# Mutating a nanobody against ComR

The target is the HTH-type transcriptional repressor ComR from Burkholderiales.

Target sequence: MARPRNFDEATVTSQAAAVFGRLGYNAASIDDLVKATGLLRGSLYKAFGSKQHLFERVLAQALQPGWPARQEAVDLLIIALKELAPADAAITALCRAAVLETGAATARLLGERLLHPLDPPPKETPPCLSSN

Starting nanobody: QVQLVESGGGLVQAGGSLRLSCAASGFTSPPLAVYWYRQAPGKEREWVAAIVLFSDITRYADSVKGRFTISRDNAKNTVYLQMNSLKPEDTAVYYCNVLAAITSSEAEDYWGQGTQVTVSA

The predicted pose of the binder on its target:
């Protein structure tokens, strides 16, 4: 091993976060993670043990203080709650700590993020424009 | 047998400090997280602090931030809640709640009996 793992691990974790955020946990393949991180498959497994353990590290890093203001962290929490928490005790522990922090605001925070793609377009509408 | 024992409660004057302990025994695997809750007479139980043991994440309710600190001693299987600058509003029974895995896919919550903290003006 050439470099300190902590430096490389944080970068890899951030790259994996983007993959999981875009695809979700179940749909993200090891090949997707290999492409995004630039690690060989064997190196990824040696560093993290499994896709599930990698996601645990991704989620723990994403849920650092201030996470409710970070869209990627909110997306990863939603993914964790939907795809993993009922069956993963470690993910349940992380999710519970984050939800306790947001308290009564949690339902609104998560709901607003989930509904965001349904927001109406700006009041200025294209139909008022002539086709050119 | 799984057991949780809270201790360290008592009577203290406002501005004082106490350290609560949550000692865990009988678990087949190390606990995943510890949560402190409190309940004042006539009020709902409220969350106070949390520690996720495998990631070192700590979290605090707004009402206690800067005054309370959660920590652990793995050798003793014990989690502590250091409570500084105590106020009469902190008067409550304090409970520890431990989340532990019982299988690779199941977890259970365990609760202690509670320890009384009373803060006099």
């Amino acid at each position: 091993m050439a470099r300190p793992r902590n430096f490389d691990e944080a970068t890899v974790t951030s790259q994996a976060a983007a993959v999981f955020g875009r695809l979700g946990y179940n749909a993200a393949s090891i090949d997707d993670l290999v492409k995004a991180t630039g690690l060989l498959r064997g190196s990824l497994y040696k560093a993290f043990g499994s896709k599930q353990h990698l996601f645990e590290r991704v989620l723990a890093q994403a849920l650092q203080p201030g996470w409710p203001a970070r869209q990627e962290a909110v997306d990863l929490l939603i993914i964790a709650l939907k795809e993993l928490a009922p069956a993963d005790a470690a993910i349940t522990a992380l999710c519970r700590a984050a939800v306790l922090e947001t308290g009564a605001a949690t339902a609104r925070l998560l709901g607003e993020r989930l509904l965001h793609p349904l927001d109406p377009p700006p009041k200025e509408t294209p139909p008022c424009l002539s086709s050119n | 047998q799984v057991q949780l024992v809270e201790s360290g409660g008592g009577l203290v004057q406002a501005g004082g400090s106490l350290r609560l302990s949550c000692a865990a025994s009988g678990f087949t695997s190390p606990p995943l997280a510890v949560y402190w809750y409190r309940q004042a007479p006539g009020k709902e139980r409220e969350w106070v602090a949390a520690i996720v043991l495998f990631s070192d994440i700590t979290r605090y309710a707004d009402s206690v931030k800067g005054r309370f600190t959660i920590s652990r001693d793995n050798a003793k299987n014990t989690v502590y809640l250091q409570m500084n600058s105590l106020k009469p509003e902190d008067t409550a029974v304090y409970y520890c709640n431990v989340l532990a895995a019982i299988t690779s896919s199941e977890a259970e919550d365990y609760w202690g009996q509670g320890t009384q903290v009373t803060v006099s003006a």

Every structure and effect described here is a computed prediction, and none comes from a binding measurement.

## Step 1: V52P/I57N

What happens when the nanobody's CDR2 takes V52P/I57N (numbering runs sequentially along each chain)?

The variant is predicted to bind more weakly than the starting design, which remains the template, the best design so far. In the template, V52 rests against the target's A93 and L94, and I57 against its A60. The variant cannot be placed reliably, so its contacts are unknown. Proline may distort the backbone, and asparagine brings a polar amide to a nonpolar surface, but either could be responsible.

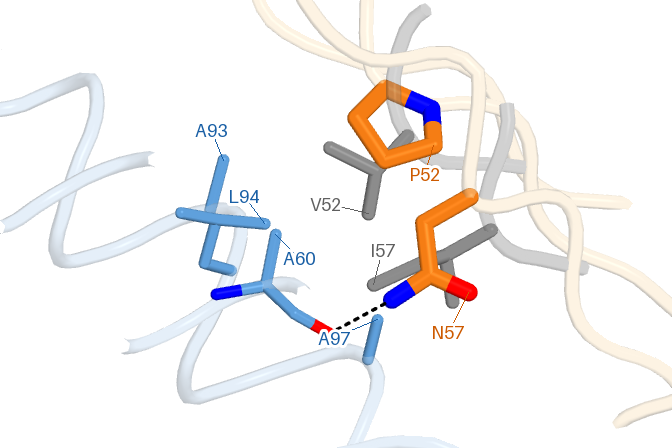
V52P/I57N near the target's A60, A93, L94 and A97, with old side chains gray, new ones orange and target residues blue. In every panel, a dashed line is a polar contact in that particular model; a bond that most other predictions lack is treated as absent in the text.

## Step 2: F54Y/E106R

How does the nanobody respond to F54Y in CDR2 together with E106R in CDR3?

Predicted binding stays about the same, and neither mutation is kept. Like phenylalanine, Y54 lies against the target's A90 and L94, and it adds a hydrogen bond to the A90 backbone. The binder's E106 only grazes the target's A89, and R106 makes no consistent contact. The extra hydrogen bond thus brings no net gain in this pairing.

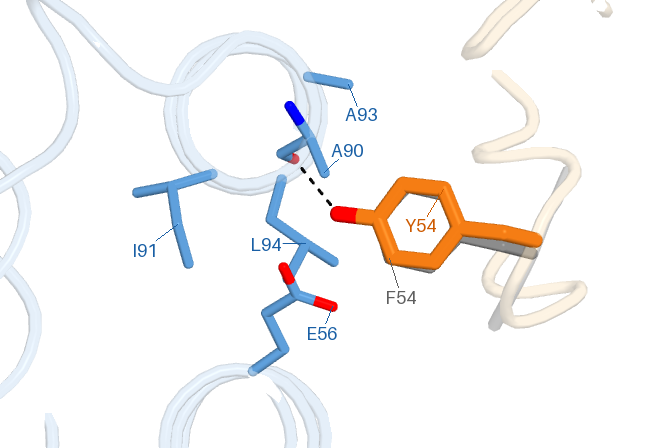
F54Y beside the target's E56, A90, I91, A93 and L94.

## Step 3: L99E

What does L99E do in CDR3?

It is predicted to make the nanobody bind more weakly, so the leucine stays. L99 sits against the target's A93 and R96. Glutamate might seem a natural partner for that arginine, but the model finds no dependable pose for the variant. R96 already forms a salt bridge with the binder's D109, and a second acid probably cannot repay the loss of nonpolar contact.

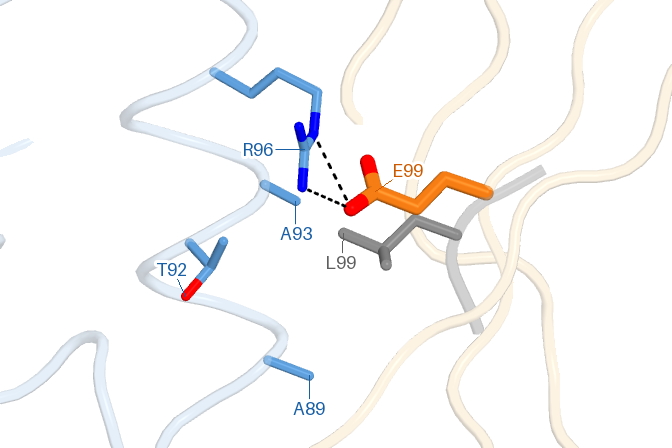
L99E with the target's A89, T92, A93 and R96.

## Step 4: F54V/S105M

Where does F54V/S105M leave the design?

With this pair it is predicted to bind more weakly, and the template is unchanged. The binder's F54 covers the target's A90 and L94, while S105 in CDR3 meets A87 in a target loop. The variant's placement is uncertain. Valine may be too short to replace the ring, or methionine too long for the space by A87.

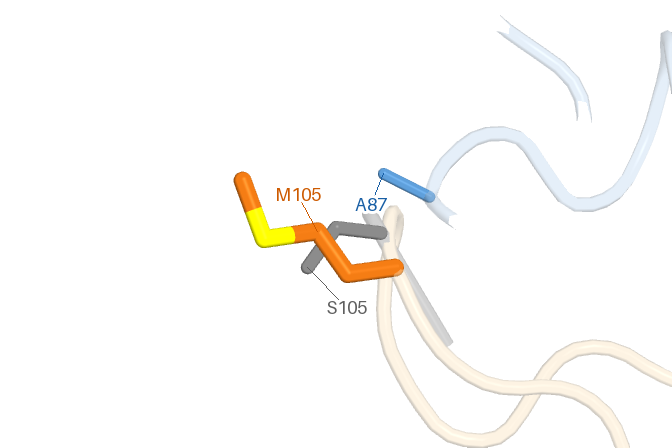
S105M next to the target's A87.

## Step 5: Y35L/E106V

What comes of pairing Y35L in CDR1 with E106V in CDR3?

Again the nanobody is predicted to bind more weakly, and both mutations are dropped. Y35 hydrogen-bonds to the backbone of the target's A93 and leans on R96 and L100, whereas E106 is peripheral. No trustworthy pose emerges for the variant. Leucine has neither the ring nor the hydroxyl, making Y35L the likelier cause, though it is not tested alone.

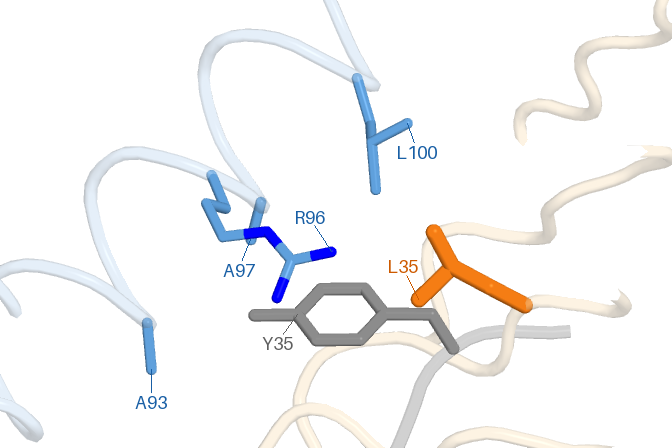
Y35L among the target's A93, R96, A97 and L100.

## Step 6: R59M

What is the effect of R59M in CDR2?

The mutant is predicted to bind far more tightly and becomes the template. R59 forms a salt bridge with the target's E101, hydrogen-bonds to the L63 backbone and touches P65 and A97. M59 gives up those polar bonds and the P65 contact, and lies against A97, A98 and E101. Elsewhere, the binder's Y35 now reaches the target's A97, and its S104 gains a backbone-to-backbone hydrogen bond with A89.

Burying a charge means stripping away its water, a cost that a salt bridge does not always recover. A flexible, uncharged side chain plausibly suits this alanine-rich patch better and lets the rest of the nanobody settle.

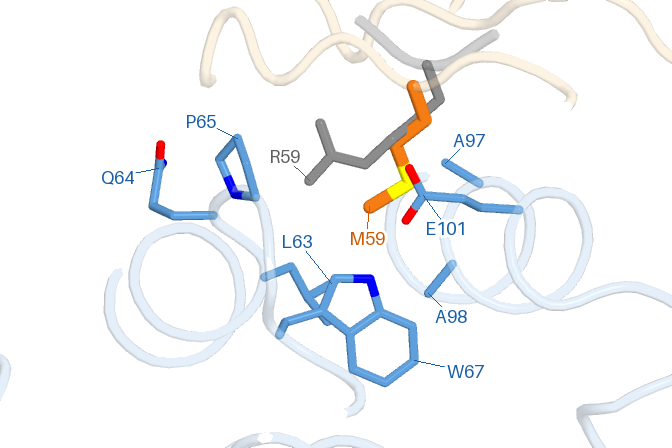
R59M with the target's L63, Q64, P65, W67, A97, A98 and E101.

## Step 7: L32D

How does the new template fare with L32D in CDR1?

It is predicted to bind far more weakly, so L32 is retained. The leucine contacts the target's A89, and with aspartate the complex can no longer be modelled with confidence. An alanine side chain offers a carboxylate no partner, which suggests that this spot needs a nonpolar neighbor.

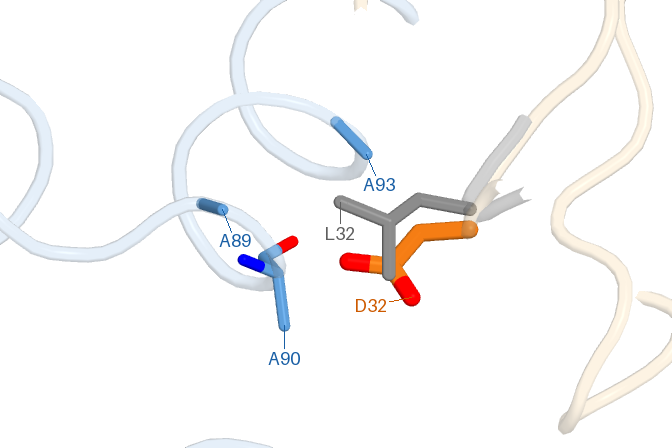
L32D laid onto the template's pose, near the target's A89, A90 and A93.

## Step 8: A101S

What follows from A101S in the nanobody's CDR3?

This variant is predicted to bind far more weakly and is set aside. The binder's A101 only brushes the target's A89, yet the serine version has no reliable placement. So light a contact does not explain so large a loss. The added hydroxyl may disturb the shape of CDR3, but that is a guess.

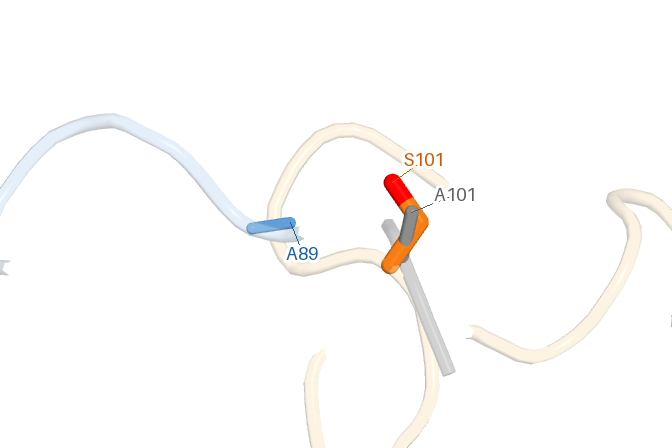
A101S laid onto the template's pose, beside the target's A89.

## Step 9: S104P/S105A

What if two adjacent CDR3 serines change, as S104P/S105A?

The design is predicted to bind more tightly, and both mutations join R59M in the template. The contacts are essentially unchanged: P104 keeps the backbone hydrogen bond with the target's A89, and A105 touches A87 as the serine does. Proline may hold the loop in its bound shape, and alanine may be a better match for the methyl group of A87. Their contributions cannot be separated.

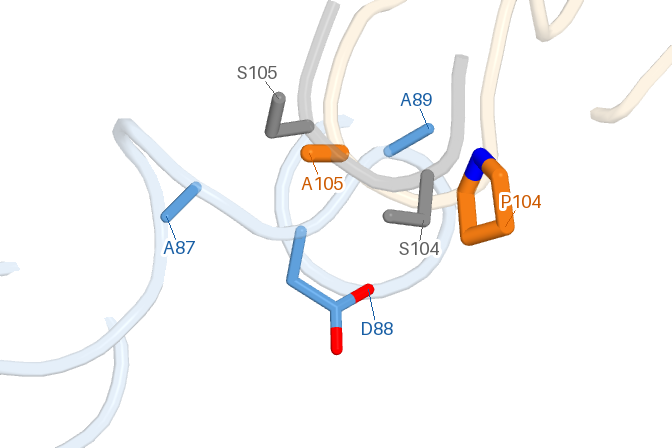
S104P/S105A alongside the target's A87, D88 and A89.

## Step 10: S55L/P104K

What does S55L in CDR2 do when combined with P104K in CDR3?

The combination is predicted to bind far more weakly and is not carried forward. In the template, S55 skims the target's A60 and L94, and P104 makes the backbone bond to A89. The variant's pose is unresolved. Leucine could crowd the edge of the interface, while lysine removes proline's rigidity and adds a charge near an alanine-rich stretch.

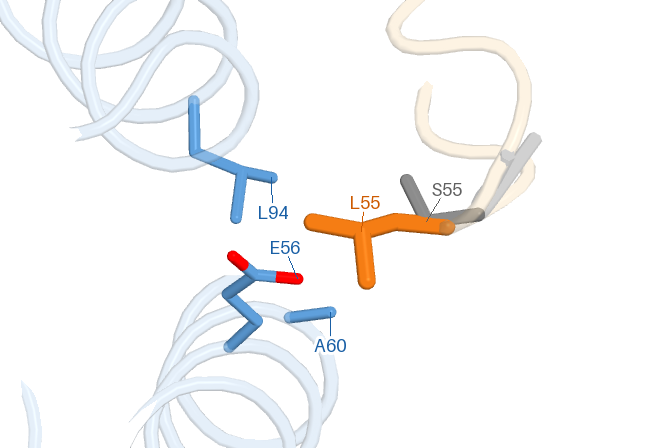
S55L laid onto the template's pose, with the target's E56, A60 and L94.

## Step 11: S55A

And what about S55A on its own?

Predicted binding is essentially unchanged, and the template keeps its serine. A55 has the same glancing contact with the target's A60 and L94. The hydroxyl appears dispensable, although this does not show whether a larger residue would fit.

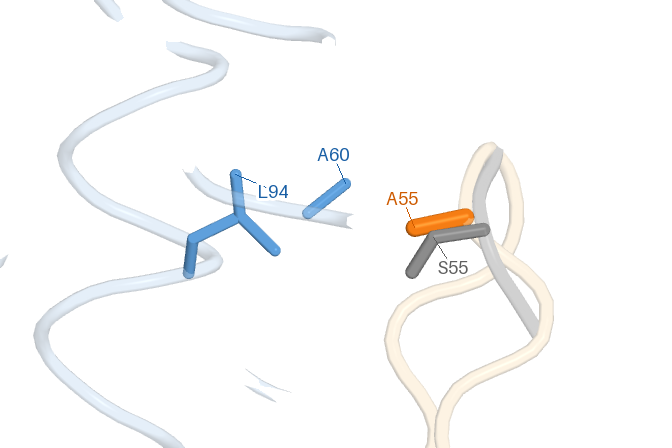
S55A near the target's A60 and L94.

## Step 12: L32M/F54Y

How do L32M in CDR1 and F54Y in CDR2 work together?

The result is predicted to bind far more weakly, leaving the template as it is. L32 contacts the target's A89 and F54 its A90 and L94, but the variant's contacts cannot be assigned with confidence. Tyrosine is tolerated in step 2, so suspicion falls on the methionine, which is nonpolar but lacks leucine's branched shape. That earlier step has a different template and partner mutation, so the inference is tentative.

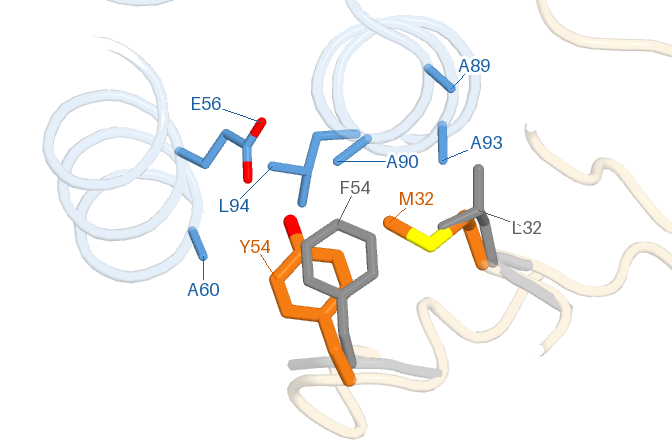
L32M/F54Y laid onto the template's pose, with the target's E56, A60, A89, A90, A93 and L94.

## Step 13: V52M/I57E

What happens to the design with V52M/I57E in CDR2?

It is predicted to bind far more weakly, and neither mutation stays. In this template V52 touches the target's L94, and I57 its A60. The variant finds no convincing placement. Methionine adds length, and glutamate puts a charge by a nonpolar surface. Together with step 1, this suggests a preference for branched hydrophobic residues here, though neither position is varied alone.

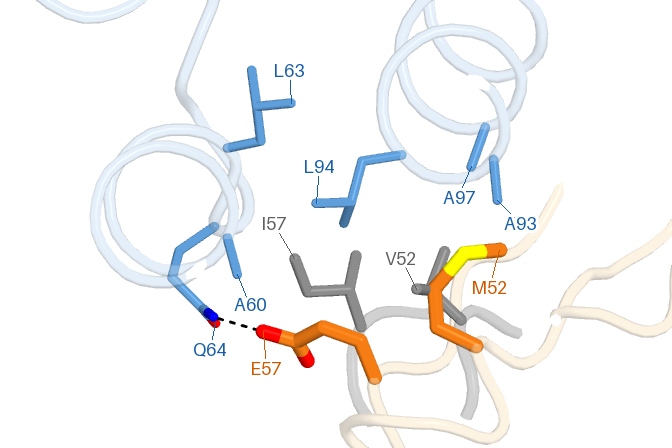
V52M/I57E with the target's A60, L63, Q64, A93, L94 and A97.

## Step 14: F54P/M59R

What is the outcome of F54P/M59R, which returns arginine to CDR2?

The nanobody is predicted to bind far more weakly, so F54 and M59 remain. P54 loses the ring's contacts with the target's A90 and L94 and makes no lasting ones of its own. R59 touches A97, A98 and E101 as methionine does, and regains the E101 salt bridge and the hydrogen bond to the L63 backbone.

Meanwhile, the binder's Y35 loses its hydrogen bond to A93 and its contact with A97, and the binder's N97 loses a hydrogen bond to the target's R96. Step 6 suggests that the arginine is costly, and the missing ring probably adds to the loss.

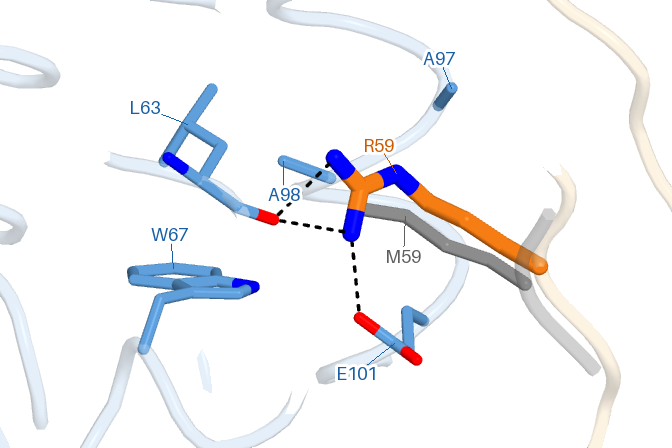
M59R with the target's L63, W67, A97, A98 and E101.

## Step 15: F54W/E106R

How does F54W in CDR2 fare alongside E106R in CDR3?

This variant is predicted to bind more tightly and becomes the template. W54 keeps the contacts with the target's A90 and L94, extends to E56 and A60, and hydrogen-bonds to the A90 backbone. The binder's I57 gains contact with L94, while its A107 loses contact with A89. R106, like the glutamate, only grazes A89.

Tryptophan is the likelier source of the gain, since its larger ring spans more of the helical surface and E106R brings no net benefit with tyrosine in step 2. No variant isolates it, however.

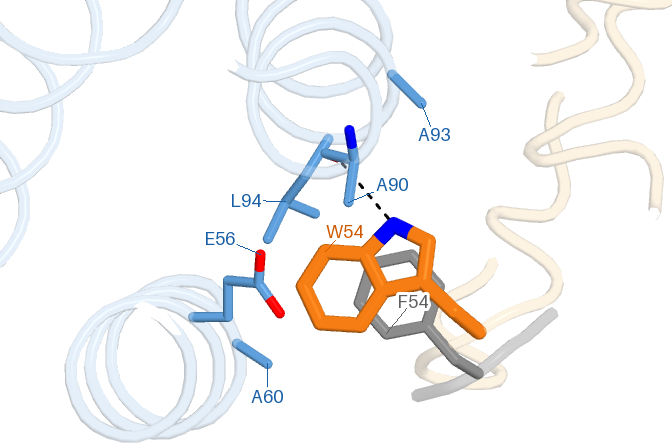
F54W against the target's E56, A60, A90, A93 and L94.

## The resulting design

The best design overall carries F54W/R59M/S104P/S105A/E106R. It is predicted to bind far more tightly than the starting nanobody, with a confidently modelled interface.

Final sequence: QVQLVESGGGLVQAGGSLRLSCAASGFTSPPLAVYWYRQAPGKEREWVAAIVLWSDITMYADSVKGRFTISRDNAKNTVYLQMNSLKPEDTAVYYCNVLAAITPARAEDYWGQGTQVTVSA

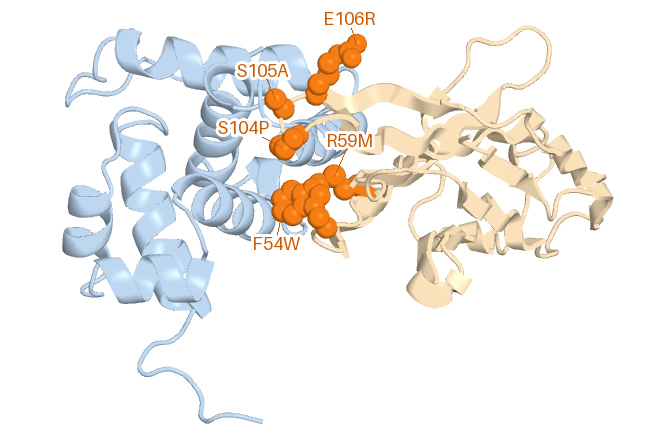
The whole final complex, with the target pale blue, the binder pale orange and side chains that differ from the start as orange spheres.

## What does ComR want from a binder?

The predictions favor nonpolar cover for the target's alanine-rich helical face from A89 to E101, and for nearby A60. On the binder, that means a large aromatic at 54, best seen with tryptophan, and methionine rather than arginine at 59. It also means keeping branched hydrophobic residues at L32, V52, I57 and L99. Framework W47, never varied, covers the target's L100 and E101.

The modelled polar anchors are the binder's Y35 and W54, bonded to the target's backbone, and its N97 and D109, paired with the target's R96. In CDR3, the predictions favor alanine at 101 and the P104/A105 pair against the target's A87 to A89. Position 55 accepts serine or alanine, and 106 has little contact.

They disfavor acids at binder positions 32 and 99 and, less certainly, polar residues at 57, loss of the ring at 35 or 54, and proline at 52. An added hydrogen bond or salt bridge does not by itself promise tighter predicted binding on this surface.